User: My target is the NifU C-terminal domain-containing protein of Theileria orientalis, from the NIF system for FeS cluster assembly. What is its site like?

Target: MRPFRGFSSKAVIPESYSEQETEVVESIKMLIEKRIRPVIQQDGGDVSFVSYDPSTVGYVYVKLSGACVGCVQSDITLKHMIQGMLCHYLDEITAVYSVDDDNNIITSSSANY

Starting nanobody: QVQLVEYGGGSVQAGGYLRLSCVASGSIDSFFSMGWYRQAPGKERELVASILFYDKTNYADSVKGRFTISRDNAKNTVYLQMNSLKPEDTAVYYCAASRSLRRRYAYWGQGTQVTVSS

Folding the sequences together gives this model.
């Protein structure tokens, strides 16, 4: 099974945010710092906020890092946990994507069942 | 089902102070936002102060510098310290909570009367 092609593969990084969007970004960062990072760091991983794209459906881009032998399944689990946490508190958020150092969206191989 | 109960209302002379407490029947850690609203007779309910789960606060312009919101998660309590009270602060004060940043506050107390005399 091949990854879907034809969608943007880059994180959207807005130059500026409105006052309301800034409050969402601050909330994302604080949820990551206070409720998500402590859990991930227990397993030797880490997460950092990259950007929030409010323009269509509300995407959040993050970078996952740290030691992760056999990481594909761990990354999928972590992405789903982060997404669940953010969506629970923030109606503005629809999905979370992980990115590499060049802000390319990392495609999950778990889409291959 | 979490219930909120306000305490500390009463009558005070202008320039005085009061401290309101809002006690929850369960943990307040699960709320994203808690706050105080007030409603004077014949007026719409208005936000007075709010506090997010990470202690970021917001105040109505009419109370900035005079009122302070705080919380104590161990006691499941949110406070409103009201200093330099004015007759226009007279209202029923309500505690409220929300599970999300933008969602309408779904949890409300029954209110406590604050009366400030000239």

Expert: The site is mostly helical, with an adjoining loop, and mixes hydrophobic and charged side chains. All structures and outcomes here are computed predictions, so real binding may differ. Numbering is sequential along each chain, with no antibody scheme.

User: Would mutating the binder's phenylalanine 53 to methionine, in CDR2, be preferred over the start?

Expert: No, predicted binding is far weaker. Phe53 rests against the target's Met30, Leu31 and Arg35, whereas the variant cannot be placed reliably. A flexible chain may define this surface poorly.

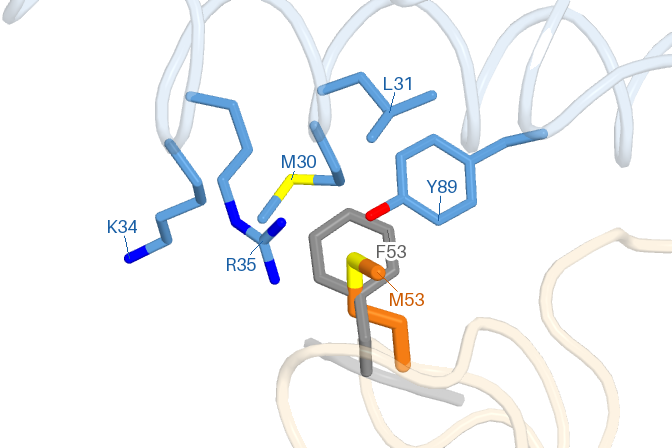
Phenylalanine 53 to methionine, with the old side chain gray, the new orange, and target residues including Met30, Leu31 and Arg35 blue. Dashes in these pictures mark polar contacts in a single prediction; a bond that most other predictions lack is treated as absent in the text.

User: Predict the consequence of serine 30 to tyrosine in CDR1.

Expert: Stronger engagement is expected, making this the running best. Ser30 only grazes target Tyr89; Tyr30 lies against target His88 and hydrogen-bonds to it through its own backbone. Binder Asp29 gains a salt bridge to target Arg35 and a backbone bond to Tyr89, though binder Phe32 leaves target Leu31. The ring may help seat the loop.

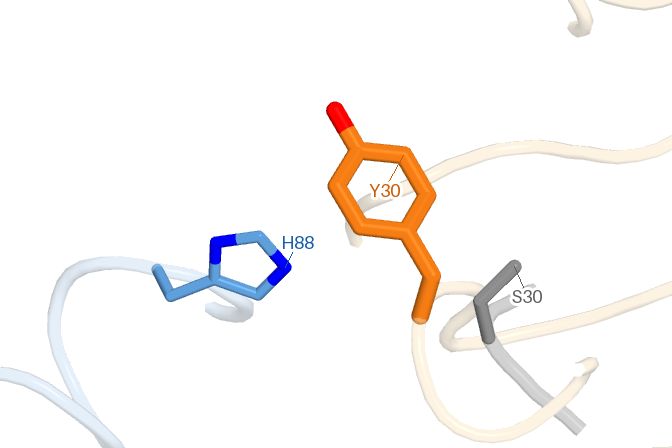
Serine 30 to tyrosine, beside target His88.

User: Does leucine 101 to glutamate, in CDR3, lose or gain affinity?

Expert: It loses much predicted affinity. Leu101 touches the target's Glu23, Val24 and Leu90. Glutamate keeps Leu90 and hydrogen-bonds to Ser27, but brings negative charge near Glu23 and Glu92. Repulsion is a likely cause, and binder Arg102 also loses its bonds to target Gln20 and Glu23.

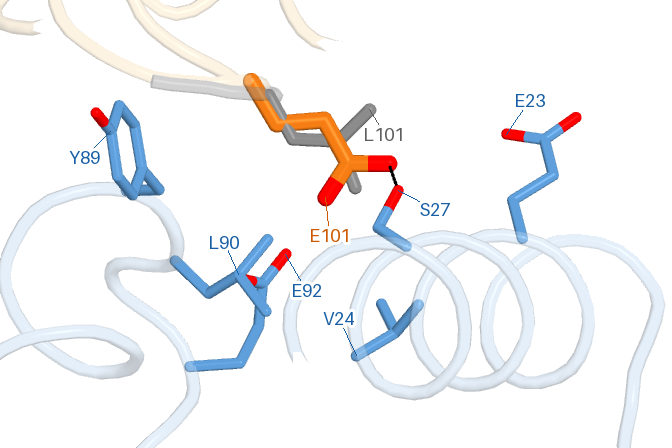
Leucine 101 to glutamate, near target Glu23, Ser27 and Glu92.

User: Does tyrosine 30 to histidine enhance binding?

Expert: No, it reduces modelled binding. The hold on target His88 disappears, along with binder Asp29's added contacts, and His30 merely brushes target Tyr89. The smaller ring apparently cannot stand in for tyrosine.

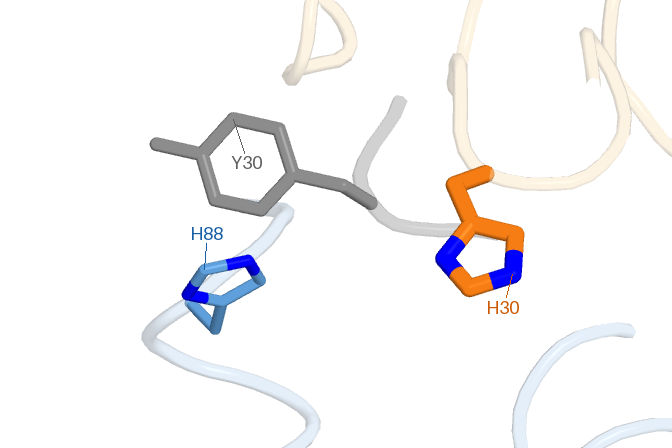
Tyrosine 30 to histidine, beside target His88.

User: Could arginine 102 to glutamine, in CDR3, boost binding?

Expert: No, a large drop is predicted. Arg102 forms salt bridges with target Glu23 and Glu92 and bonds to Gln20's backbone. Neutral glutamine reaches only Glu92, and binder Tyr30 loses target His88. This acidic patch seems to want a positive partner.

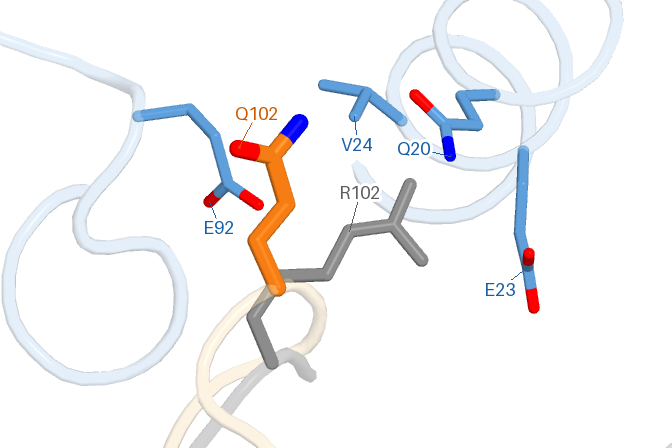
Arginine 102 to glutamine, near target Gln20, Glu23 and Glu92.

User: After serine 100 to alanine in CDR3, is binding tighter or looser?

Expert: Tighter, by prediction, so Ala100 joins Tyr30 in the running best. Both side chains sit against target Tyr89, but binder Arg99 now gains a salt bridge to target Asp91. Removing the hydroxyl may suit the aromatic neighbor and let the loop settle.

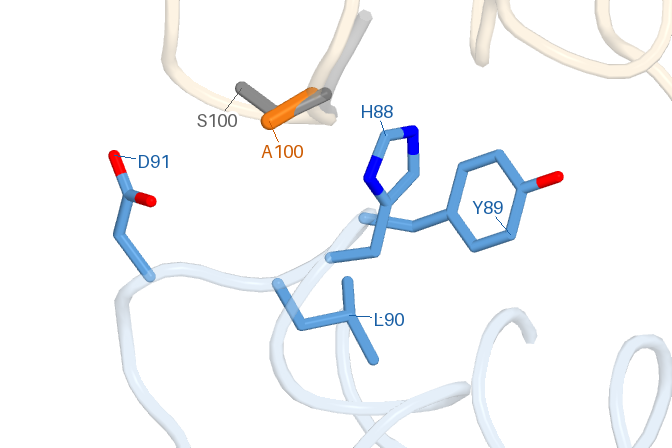
Serine 100 to alanine, near target Tyr89 and Asp91.

User: Would leucine 101 to lysine be preferred over the running best?

Expert: No, the running best is expected to bind better. Lysine forms a salt bridge with target Glu23 but gives up Val24, while binder Arg102 loses target Glu23 and Gln20. The two positive side chains may compete for one partner.

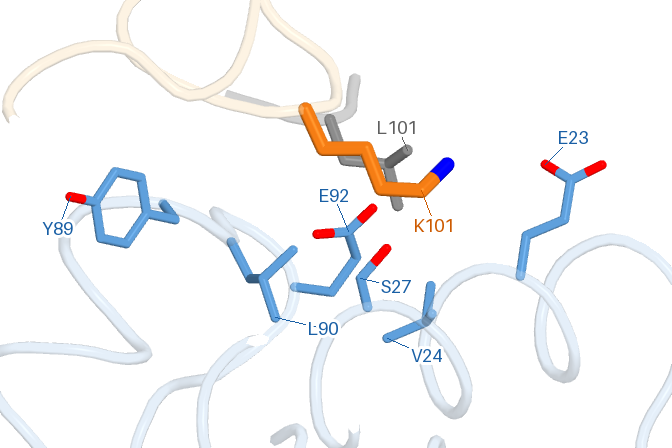
Leucine 101 to lysine, near target Glu23, Val24 and Leu90.

User: What follows from tyrosine 54 to lysine in CDR2?

Expert: Much weaker predicted engagement. Tyr54 leans on target Glu26 and Met30, and the variant has no dependable placement. Lysine's charged tip may be a poor match for the hydrophobic surface around Met30.

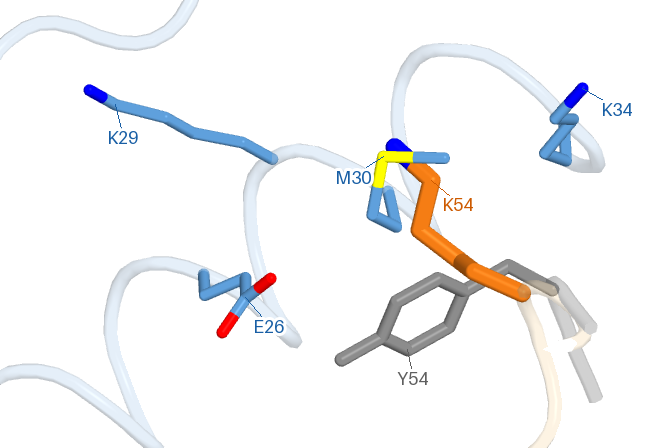
Tyrosine 54 to lysine, overlaid on the earlier design's pose, near target Glu26, Lys29, Met30 and Lys34.

User: Does arginine 102 to tyrosine lose or gain affinity?

Expert: Computed affinity falls sharply. No trustworthy arrangement emerges, so the new contacts are unknown. Like glutamine, tyrosine cannot replace the salt bridges to target Glu23 and Glu92, which again suggests that charge matters.

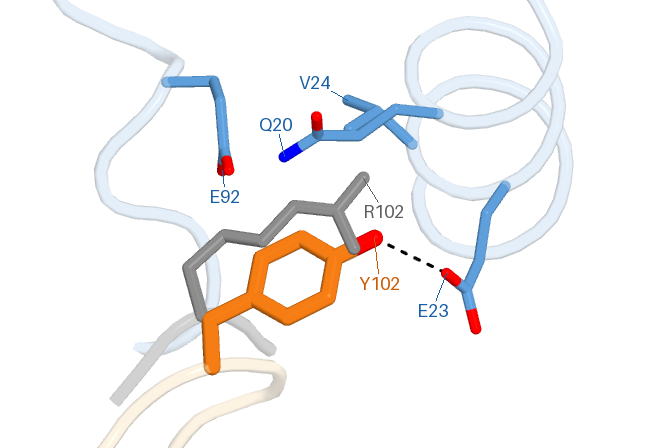
Arginine 102 to tyrosine, near target Gln20, Glu23 and Glu92.

User: Does phenylalanine 53 to histidine enhance binding?

Expert: No, it reduces predicted binding. On the target, histidine keeps Leu31, adds Tyr89 and hydrogen-bonds to Arg35, but lets go of Met30. Binder Tyr54 also loses target Glu26. A polar ring may be costly in these largely hydrophobic surroundings.

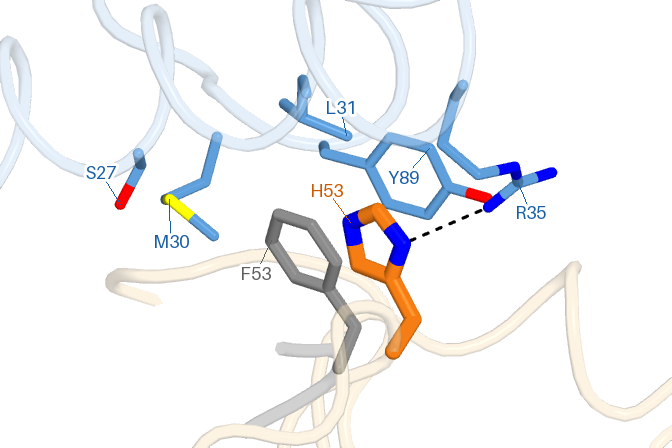
Phenylalanine 53 to histidine, near target Met30, Leu31, Arg35 and Tyr89.

User: Could aspartate 29 to arginine, in CDR1, boost binding?

Expert: No, modelled binding stays about level, and Asp29 is kept. The salt bridge with target Arg35 gives way to like charges close together, yet Arg29's backbone bonds to both Arg35 and target Tyr89. Backbone contacts may matter more here than charge.

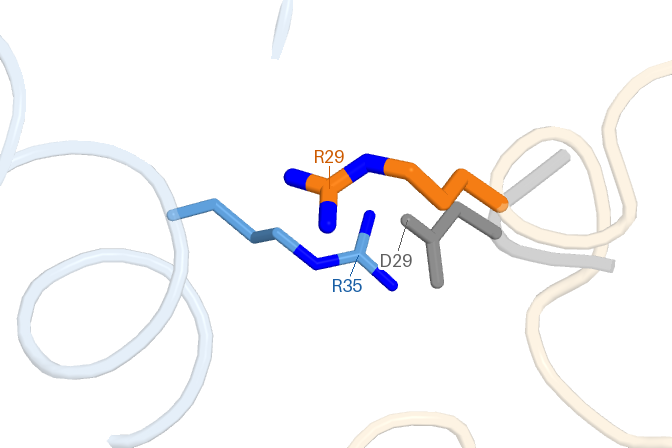
Aspartate 29 to arginine, beside target Arg35.

User: After phenylalanine 53 to valine, does the binder hold more or less tightly?

Expert: More tightly, the prediction suggests, and Val53 enters the running best. It trades the target's Met30 and Leu31 for contact with Tyr89 and a backbone hydrogen bond to Arg35. Binder Tyr54 picks up Leu31, although it and binder Lys56 lose target Glu26. A compact, branched, nonpolar residue may allow a fit that methionine and the rings do not.

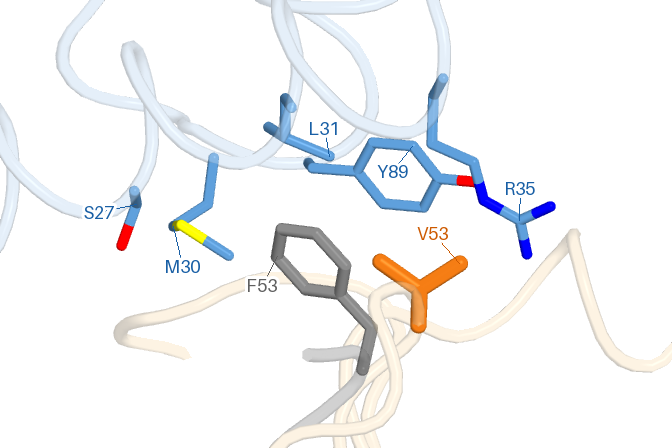
Phenylalanine 53 to valine, near target Leu31, Arg35 and Tyr89.

User: Would phenylalanine 32 to tyrosine, in CDR1, be preferred?

Expert: No, neither is predicted to bind appreciably better, so Phe32 stays. Tyrosine keeps target Tyr89 and adds a hydrogen bond to Ser27, which perhaps only repays the cost of taking its hydroxyl out of water.

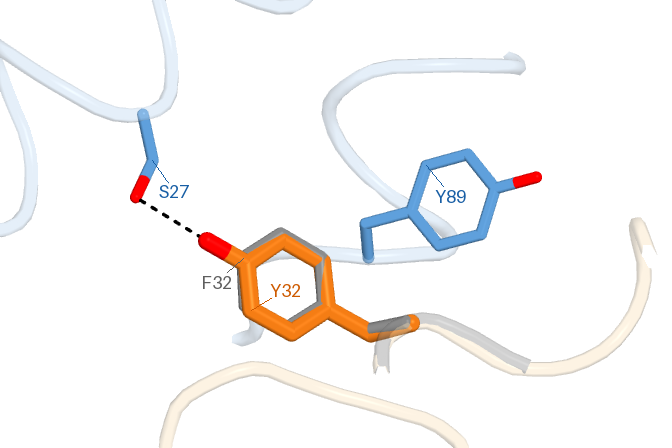
Phenylalanine 32 to tyrosine, near target Ser27 and Tyr89.

User: Predict the consequence of leucine 101 to glutamine.

Expert: Little change in engagement is expected, and Leu101 remains. Glutamine exchanges the target's Glu23 and Val24 for a hydrogen bond to Ser27, keeping Leu90 and the backbone bond with Tyr89. Unlike the charged replacements, it leaves binder Arg102's contacts intact, which may explain the tolerance.

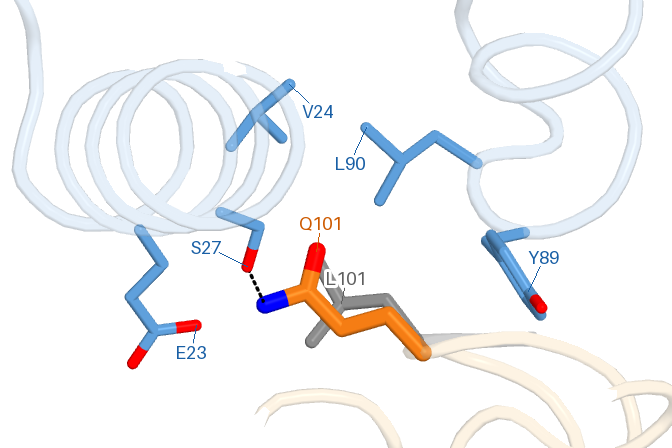
Leucine 101 to glutamine, near target Ser27, Tyr89 and Leu90.

User: Does tyrosine 54 to valine lose or gain affinity?

Expert: Neither, as modelled, so Tyr54 is retained. Both residues touch target Met30, Leu31 and Lys34, suggesting that a nonpolar surface suffices without a ring.

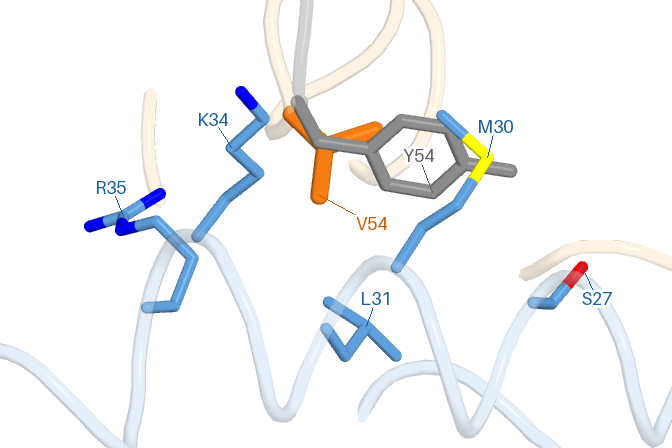
Tyrosine 54 to valine, near target Met30, Leu31 and Lys34.

User: Does arginine 99 to asparagine, in CDR3, enhance binding?

Expert: No, it greatly reduces predicted binding. Arg99 lies along target His88, bonds to its backbone and forms a salt bridge with Asp91. The variant finds no convincing position, plausibly because asparagine lacks both the reach and the charge.

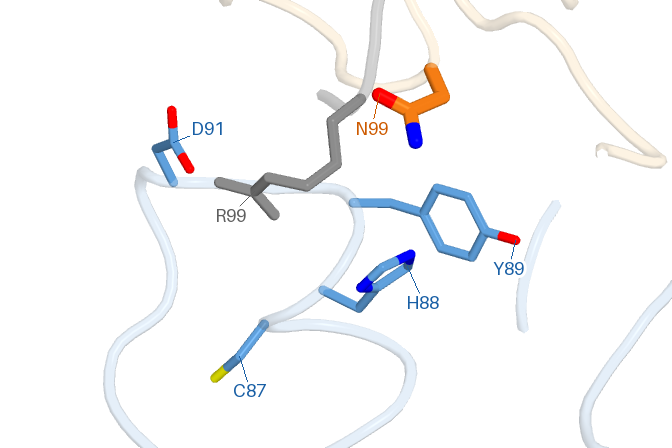
Arginine 99 to asparagine, near target His88 and Asp91.

User: Which design is best overall, and what does this target want?

Expert: The best carries three mutations: serine 30 to tyrosine, phenylalanine 53 to valine and serine 100 to alanine. It is predicted to bind far better than the start, with a confidently modelled interface.

Final sequence: QVQLVEYGGGSVQAGGYLRLSCVASGSIDYFFSMGWYRQAPGKERELVASILVYDKTNYADSVKGRFTISRDNAKNTVYLQMNSLKPEDTAVYYCAASRALRRRYAYWGQGTQVTVSS

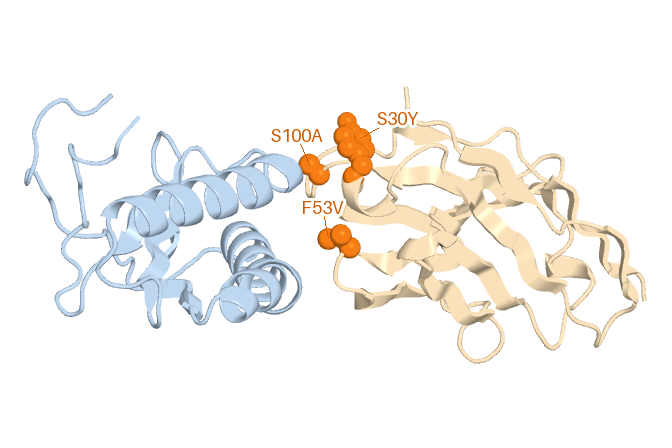
The final complex, with the target pale blue, the binder pale orange and the mutated side chains as orange spheres.

The predictions favor a CDR3 with arginines at 99 and 102, the first meeting target His88 and Asp91, the second Glu23 and Glu92. Between them, they favor alanine at 100 against target Tyr89 and an uncharged leucine or glutamine at 101.

Elsewhere on the binder, they favor tyrosine at 30 against target His88, compact valine at 53, and tyrosine or valine at 54 over target Met30 and Leu31. Binder position 29 accepts aspartate or arginine, and 32 phenylalanine or tyrosine. They argue against replacing either Arg99 or Arg102 with a neutral residue, and against a charge at 101, lysine at 54, methionine at 53, or histidine at 30 or 53.